# Side-chain replacements in a minibinder against a LuxR family regulator

The target was a LuxR family transcriptional regulator from *Salmonella enterica*.

Target sequence: MTDLPQTNQTSRSREIRQGSLIVTVRDTDMLTPLELEMVCYLLQGFSLSQIACLRHRSIKTVSIQKQQACRKLGCASTATLLLALLDNGIVTLRRAGDGNRA

Starting binder sequence: DEEDDDDDDDDEEILEELEQEIETFEEILHLMQRELRRRREGGGSDPDDERFLDILEALIGEMRRYIRNAAFDREEFIERLRRRRRRRRRRD

In silico complex, binder last:
């Protein structure tokens, strides 16, 4: 029972469902954990007001945190954030499967 | 009587950024819709092209949700600014 297969390294990632898309987000050193959490909320389609409520912070604080994440990724806004994440390989997209047709 | 001590310059700056983001979202949405239309009129049947178009359609479908959320946040900041302007006039 102690003869476990060695998994030296697992890529950390999470999947987010956004409508008919599945968004896979990889861990990255470019962002702090809090900034990555912010990005994941934005990719899930939450507004800044909703994120502020979830994090128990003011909408001002959340907006500033979003700006900081965007600066680190080299993008000017949330509108270009997904494109930047796709370009640098942090995010990949696929369509949700059709396993519920049956 | 409690005073509102929010930084009003930050609120105005955040509102301007939300308005710019909405414009940028709308521009990107229009470009995506144009690209989808262009490729569909080309009539290709390449499987990789079809997968790209499926993803593009899904992104177009969700982009309107992003715009709506930004518009909601914009309205919240407009209301915050209106309340602060009324309070300042009363104190002066």
């Amino acid at each position: 029972m102690t003869d476990l297969p060695q998994t030296n390294q697992t890529s950390r990632s999470r999947e987010i469902r956004q409508g008919s898309l599945i968004v896979t987000v990889r861990d990255t050193d470019m962002l702090t954990p809090l900034e990555l959490e912010m990005v994941c909320y934005l990719l899930q389609g939450f507004s800044l007001s909703q994120i502020a409520c979830l994090r128990h912070r003011s909408i001002k604080t959340v907006s500033i945190q979003k700006q900081q994440a965007c600066r680190k990724l080299g993008c000017a806004s949330t509108a270009t954030l997904l494109l930047a994440l796709l370009d640098n390989g942090i995010v990949t997209l696929r369509r949700a499967g059709d396993g519920n047709r049956a | 009587d409690e005073e509102d001590d929010d930084d009003d310059d930050d609120d105005e700056e955040i509102l301007e950024e939300l308005e710019q983001e909405i414009e940028t979202f709308e521009e990107i949405l229009h470009l995506m819709q144009r690209e989808l239309r262009r490729r569909r009129e080309g009539g290709g049947s390449d499987p990789d092209d079809e997968r790209f178009l499926d993803i593009l359609e899904a992104l177009i479908g969700e982009m309107r949700r992003y715009i709506r959320n930004a518009a909601f946040d914009r309205e919240e900041f407009i209301e915050r600014l209106r309340r602060r302007r009324r309070r300042r006039r009363r104190r002066d």

All complexes were computer models, so the structures and binding outcomes were predicted rather than measured.

## Mutant 1

Replacing the binder's glutamate 3 with asparagine, glutamate 62 with leucine and phenylalanine 77 with leucine gave a better predicted binder, which became the best design so far. On helix 2, Glu62 had hydrogen-bonded to target Gln18, whereas Leu62 lay against target Leu43. This nonpolar pairing was a plausible source of the gain, though it was not tested alone. Position 3 made no lasting contact, and Leu77 only grazed target Ile59, against which Phe77 had rested.

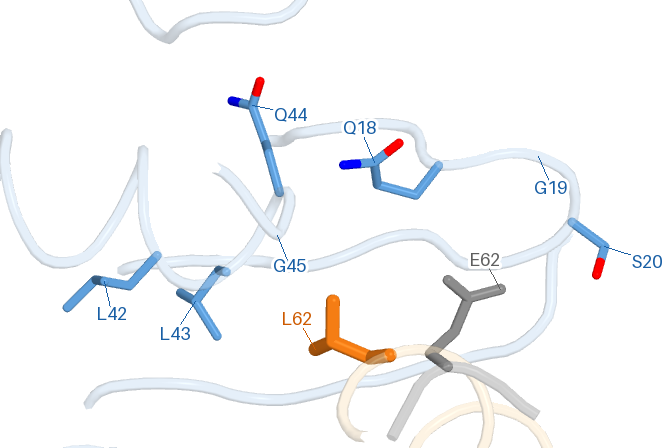
Glutamate 62 to leucine, with the old side chain gray, the new one orange and target residues, including Gln18 and Leu43, blue. Throughout, dashed lines are the polar contacts of just the one model drawn; only those that persist from model to model count as bonds in the text.

## Mutant 2

Changing glutamate 21 to leucine, alanine 58 to aspartate and leucine 62 to isoleucine made binding far less likely, by the model, and no reliable complex emerged. Glu21, on helix 1, had formed a salt bridge with target Lys66 and hydrogen bonds with target Thr78, which leucine could not do. Aspartate also put a charge where Ala58 had met the target's nonpolar Leu21. Either could have contributed.

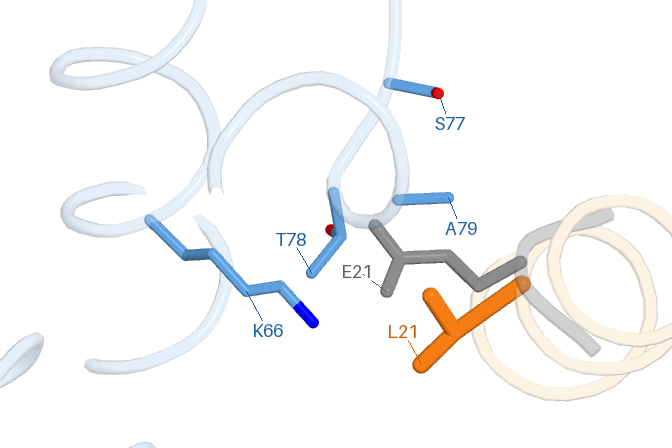
Glutamate 21 to leucine, near target Lys66 and Thr78.

## Mutant 3

Phenylalanine 25 to tyrosine with leucine 62 to tryptophan was predicted to be harmless but no improvement, and neither was kept. Tyr25 added hydrogen bonds to the backbone of target Thr78 and Ala79, and Trp62 to that of target Leu43. Losses may have offset these gains: position 25 left target Leu82, and binder Glu21 lost its bond to the Thr78 backbone.

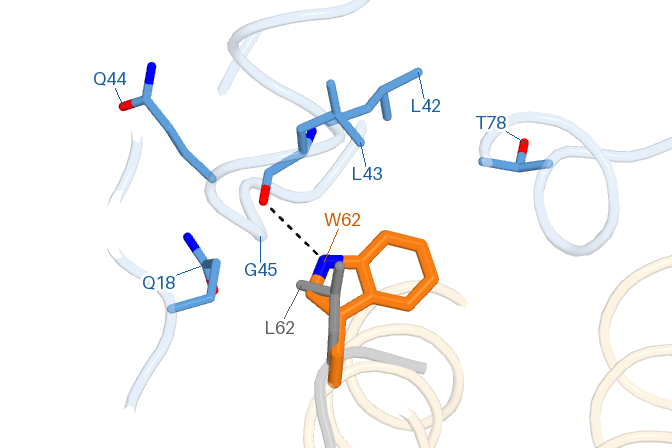
Leucine 62 to tryptophan, near target Gln18 and Leu43.

## Mutant 4

Aspartate 7 to proline, glutamate 21 to arginine and glutamate 76 to arginine produced a far poorer predicted binder that could not be placed with confidence. Asp7 and Glu76 had made little or no contact, although proline can disrupt a helix. The charge reversal at position 21 probably turned attraction to target Lys66 into repulsion.

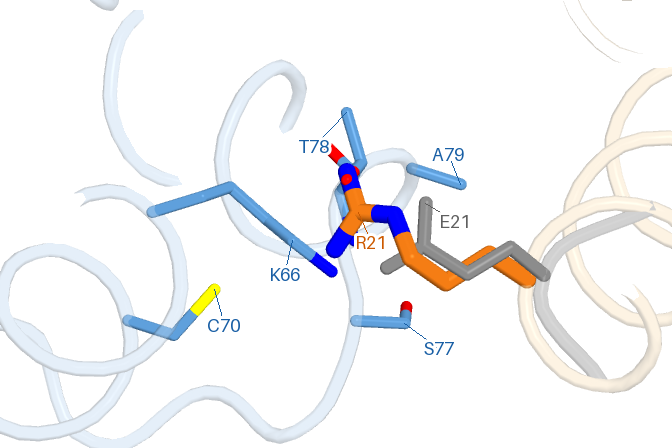
Glutamate 21 to arginine, overlaid on the earlier design's pose, near target Lys66 and Thr78.

## Mutant 5

With leucine 18 changed to asparagine, leucine 62 to methionine and asparagine 69 to aspartate, the modelled interface deteriorated sharply, leaving the binder's position uncertain. Asn69 had hydrogen-bonded to the backbone of target Gly45, and aspartate lacks its donor group. Leu18 had only brushed target Leu48, but may have helped hold the binder's helices together. These effects could not be separated.

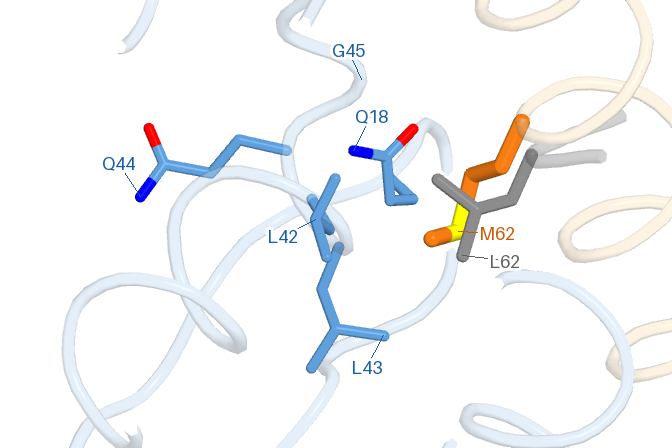
Leucine 62 to methionine, near target Gln18 and Leu43.

## Mutant 6

Aspartate 10 to glutamate left predicted binding about the same and was not retained. Asp10 had formed a salt bridge with target Lys60. The longer Glu10 scarcely met that lysine, but binder Glu13 took over the bridge, suggesting that neighbouring acids on helix 1 could cover for one another.

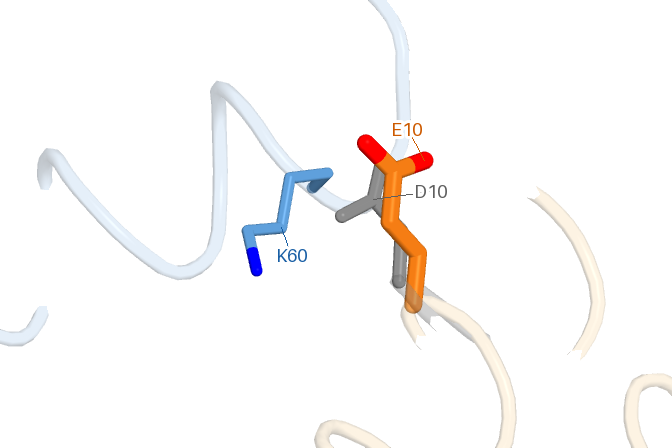
Aspartate 10 to glutamate, beside target Lys60.

## Mutant 7

Aspartate 10 to glutamine and glutamate 17 to isoleucine were together predicted to be harmless, and the best design so far stood. Gln10 still touched target Lys60, without the salt bridge, while Ile17 gave up polar bonds to target Ser63, Lys66 and Gln67. Those bonds may have mattered little, or new contacts, including a salt bridge from binder Arg51 to target Asp98, may have compensated.

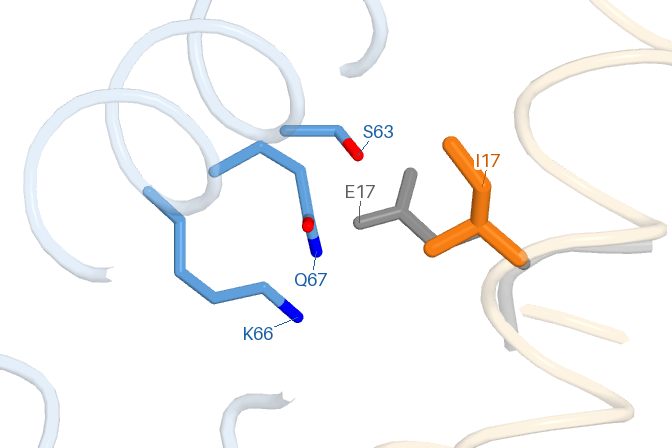
Glutamate 17 to isoleucine, near target Ser63, Lys66 and Gln67.

## Mutant 8

The mutant combining asparagine 69 to tyrosine with aspartate 73 to leucine was expected to be a much weaker binder, and it found no convincing position on the target. Asp73 had hydrogen-bonded to target Ser47 and the backbone of target Leu48 and Ser49. A carboxylate suits the exposed backbone NH groups at the start of a helix, which leucine cannot satisfy. Removing Asn69's bond to target Gly45 probably added to the damage.

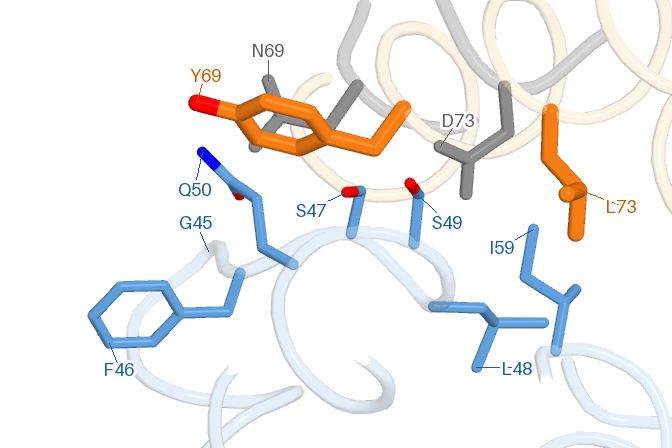
Aspartate 73 to leucine and asparagine 69 to tyrosine, near target Gly45, Ser47, Leu48 and Ser49.

## Mutant 9

On changing tyrosine 66 to leucine, the modelled interface improved greatly, giving a new best design so far. Tyr66, on helix 2, had lain against target Leu42 and Thr78 and hydrogen-bonded to the threonine. Leu66 simply rested on target Gly45. The contacts alone did not explain so large a gain, but a smaller nonpolar side chain may have let the helix seat more comfortably.

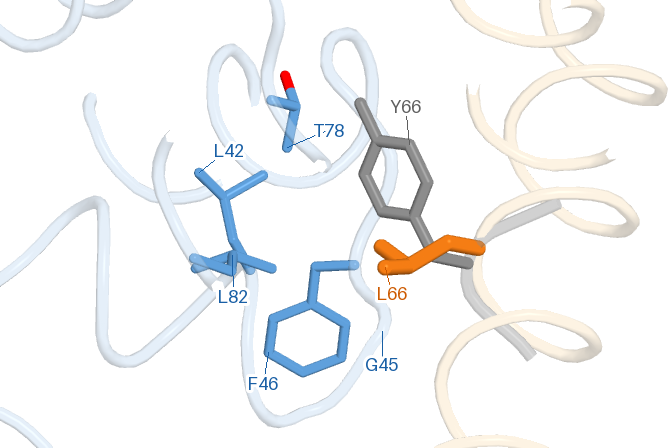
Tyrosine 66 to leucine, among target Leu42, Gly45, Thr78 and Leu82.

## Mutant 10

Asparagine 69 to phenylalanine was predicted to be harmful. The ring stayed against target Ser47, but the hydrogen bond to the backbone of target Gly45 disappeared. This single replacement suggested that the target loop needed a polar partner more than added bulk, in keeping with mutant 8.

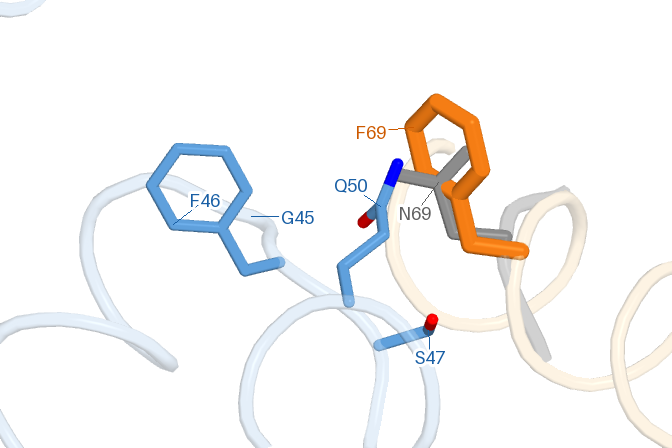
Asparagine 69 to phenylalanine, near target Gly45 and Ser47.

## Mutant 11

Glutamate 76 to valine yielded a poorer predicted binder. Glu76 had no persistent target contact and Val76 only skimmed target Ser49, so local contacts explained little. Elsewhere, the losses included binder Glu17's salt bridge to target Lys66 and binder Leu62's contact with target Leu43. Valine is less suited to helices than glutamate and may have disturbed helix 2.

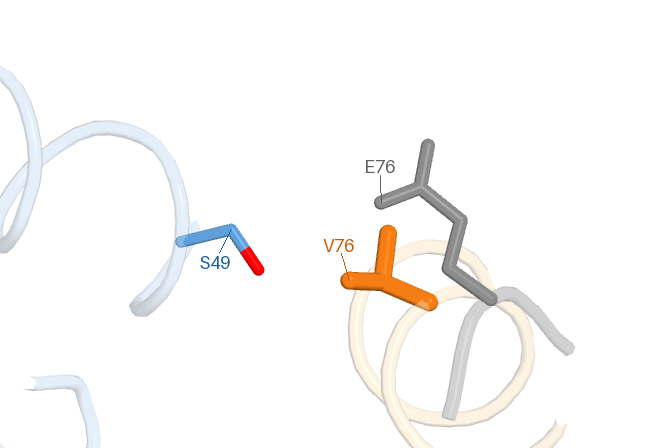
Glutamate 76 to valine, beside target Ser49.

## Mutant 12

Pairing aspartate 6 to valine with glutamate 76 to valine made the design less likely to bind, by the model. Position 6 engaged the target in neither form. Val76 again grazed target Ser49 and binder Glu17 again lost its salt bridge, pointing to the replacement shared with mutant 11.

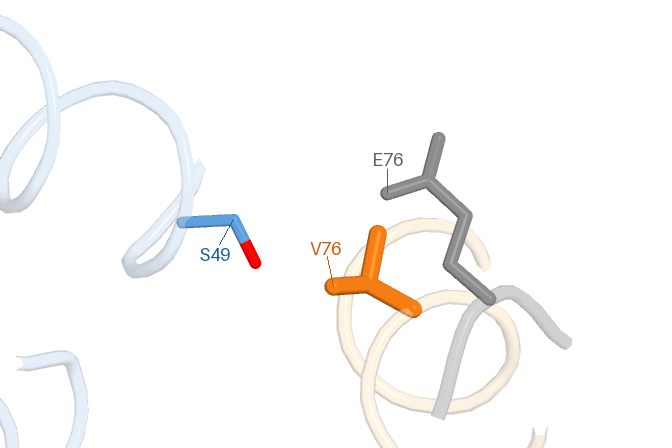
Glutamate 76 to valine, shown with target Ser49.

## Mutant 13

Aspartate 54 to glutamate with leucine 62 to isoleucine was expected to give a weaker binder. Glu54 lost the salt bridge that Asp54 had made with target Arg95. Ile62 left target Leu43 and made only glancing contact with target Leu82 and Leu93. Both replacements preserved chemical character, so length or branching apparently mattered at one or both sites.

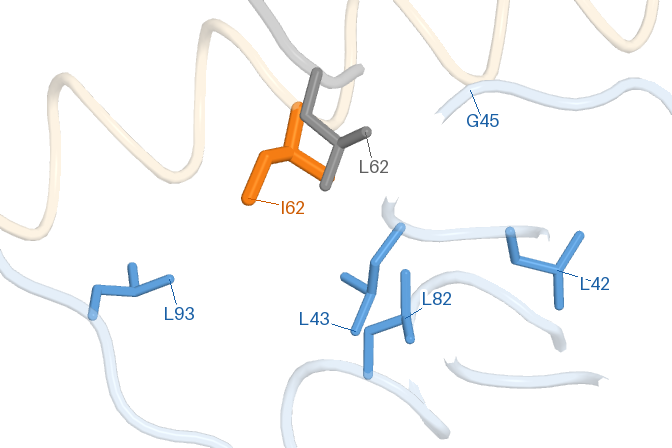
Leucine 62 to isoleucine, near target Leu43, Leu82 and Leu93.

## Mutant 14

Arginine 40 to leucine was predicted to be harmless, with no gain to carry forward. Neither side chain at this helix 1 position held any regular contact with the target, and the rest of the interface was unchanged.

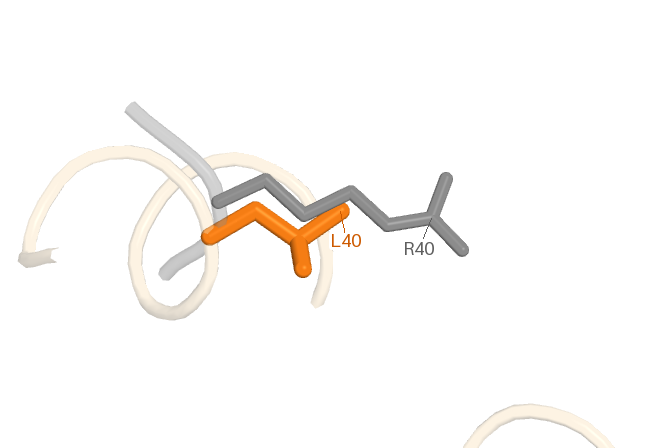
Arginine 40 to leucine, with no target residue near enough to show.

## Mutant 15

Glycine 61 to phenylalanine and methionine 63 to histidine made a better predicted binder, and both entered the best design so far. Neither original residue had steadily engaged the target. Phe61 now lay against target Gln18 and Leu21, while His63 lightly touched target Leu82 and Leu83. Binder Leu62 also reached Leu21. Surface covered by the new phenyl ring, or removal of a flexible glycine from the helix, could have helped, but neither replacement was tested alone.

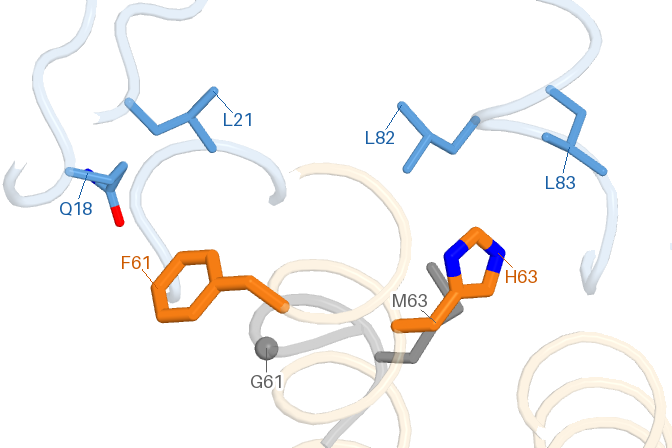
Glycine 61 to phenylalanine and methionine 63 to histidine, near target Gln18, Leu21, Leu82 and Leu83.

## Mutant 16

After aspartate 6 to valine, arginine 65 to glutamine and arginine 87 to glutamine, the design was about as likely to bind, by the model, and none was kept. Positions 6 and 87 had no stable target partner. Gln65 lost Arg65's bond to the backbone of target Leu43 but preserved the hydrogen bond to target Gln18 and contact with target Gly45, so the charge appeared dispensable.

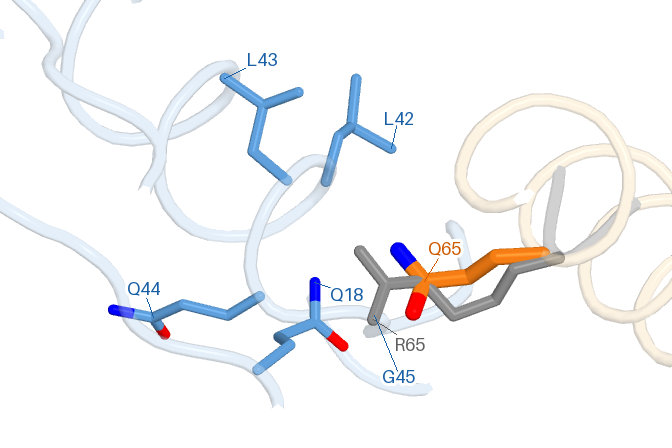
Arginine 65 to glutamine, near target Gln18, Leu43 and Gly45.

## Mutant 17

Glutamate 13 to lysine, leucine 59 to isoleucine and aspartate 73 to arginine were together predicted to be very harmful, yielding no trustworthy complex. Glu13 had lacked a steady partner, and Leu59 had rested on target Leu93. The likeliest cause was Arg73, a long, positive side chain where aspartate had accepted hydrogen bonds from target Ser47, Leu48 and Ser49.

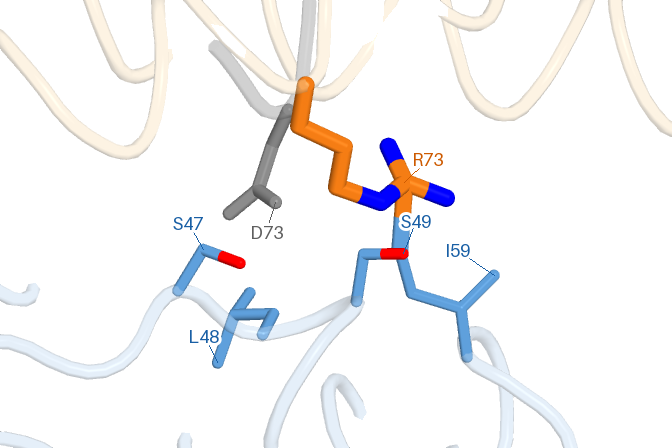
Aspartate 73 to arginine, near target Ser47, Leu48, Ser49 and Ile59.

## The final design and what the predictions favored

The best design overall was mutant 15, a far better predicted binder than the start. It carried Asn3, Leu62 and Leu77 from mutant 1, Leu66 from mutant 9, and its own Phe61 and His63.

Final binder sequence: DENDDDDDDDDEEILEELEQEIETFEEILHLMQRELRRRREGGGSDPDDERFLDILEALIFLHRRLIRNAAFDREELIERLRRRRRRRRRRD

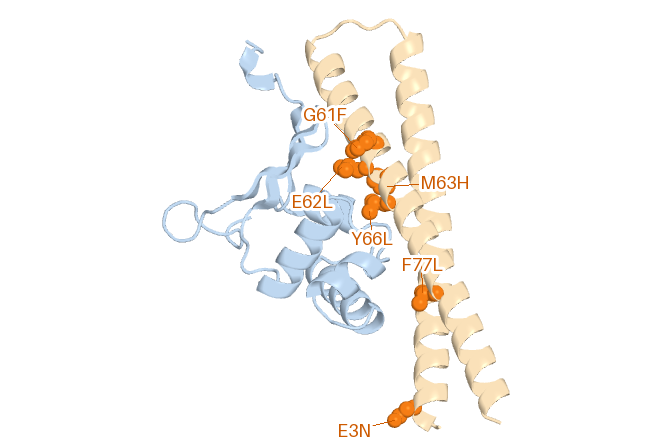
The final complex, with the target pale blue, the binder pale orange and side chains that differ from the start as orange spheres.

The predictions favored keeping the binder's polar anchors: Glu21 against target Lys66 and Thr78, Asn69 against the backbone of target Gly45, and Asp73 against target Ser47 to Ser49. Every mutant that altered one fared worse, although only Asn69 was replaced alone.

They also favored nonpolar side chains along the middle of helix 2. Leucine in place of tyrosine at position 66 gave the clearest single gain, and in the final model it touched target Leu82. Binder Phe61 covered target Gln18 and Leu21, while binder Leu62 met target Leu21, Leu82 and Leu93. Binder positions 10, 17, 40 and 65 tolerated the replacements tried.

The models argued against nonpolar or oppositely charged residues at the anchors, valine at position 76, and the pairing of Glu54 with Ile62. Extra hydrogen bonds from larger aromatic residues at positions 25 and 62 brought no predicted advantage.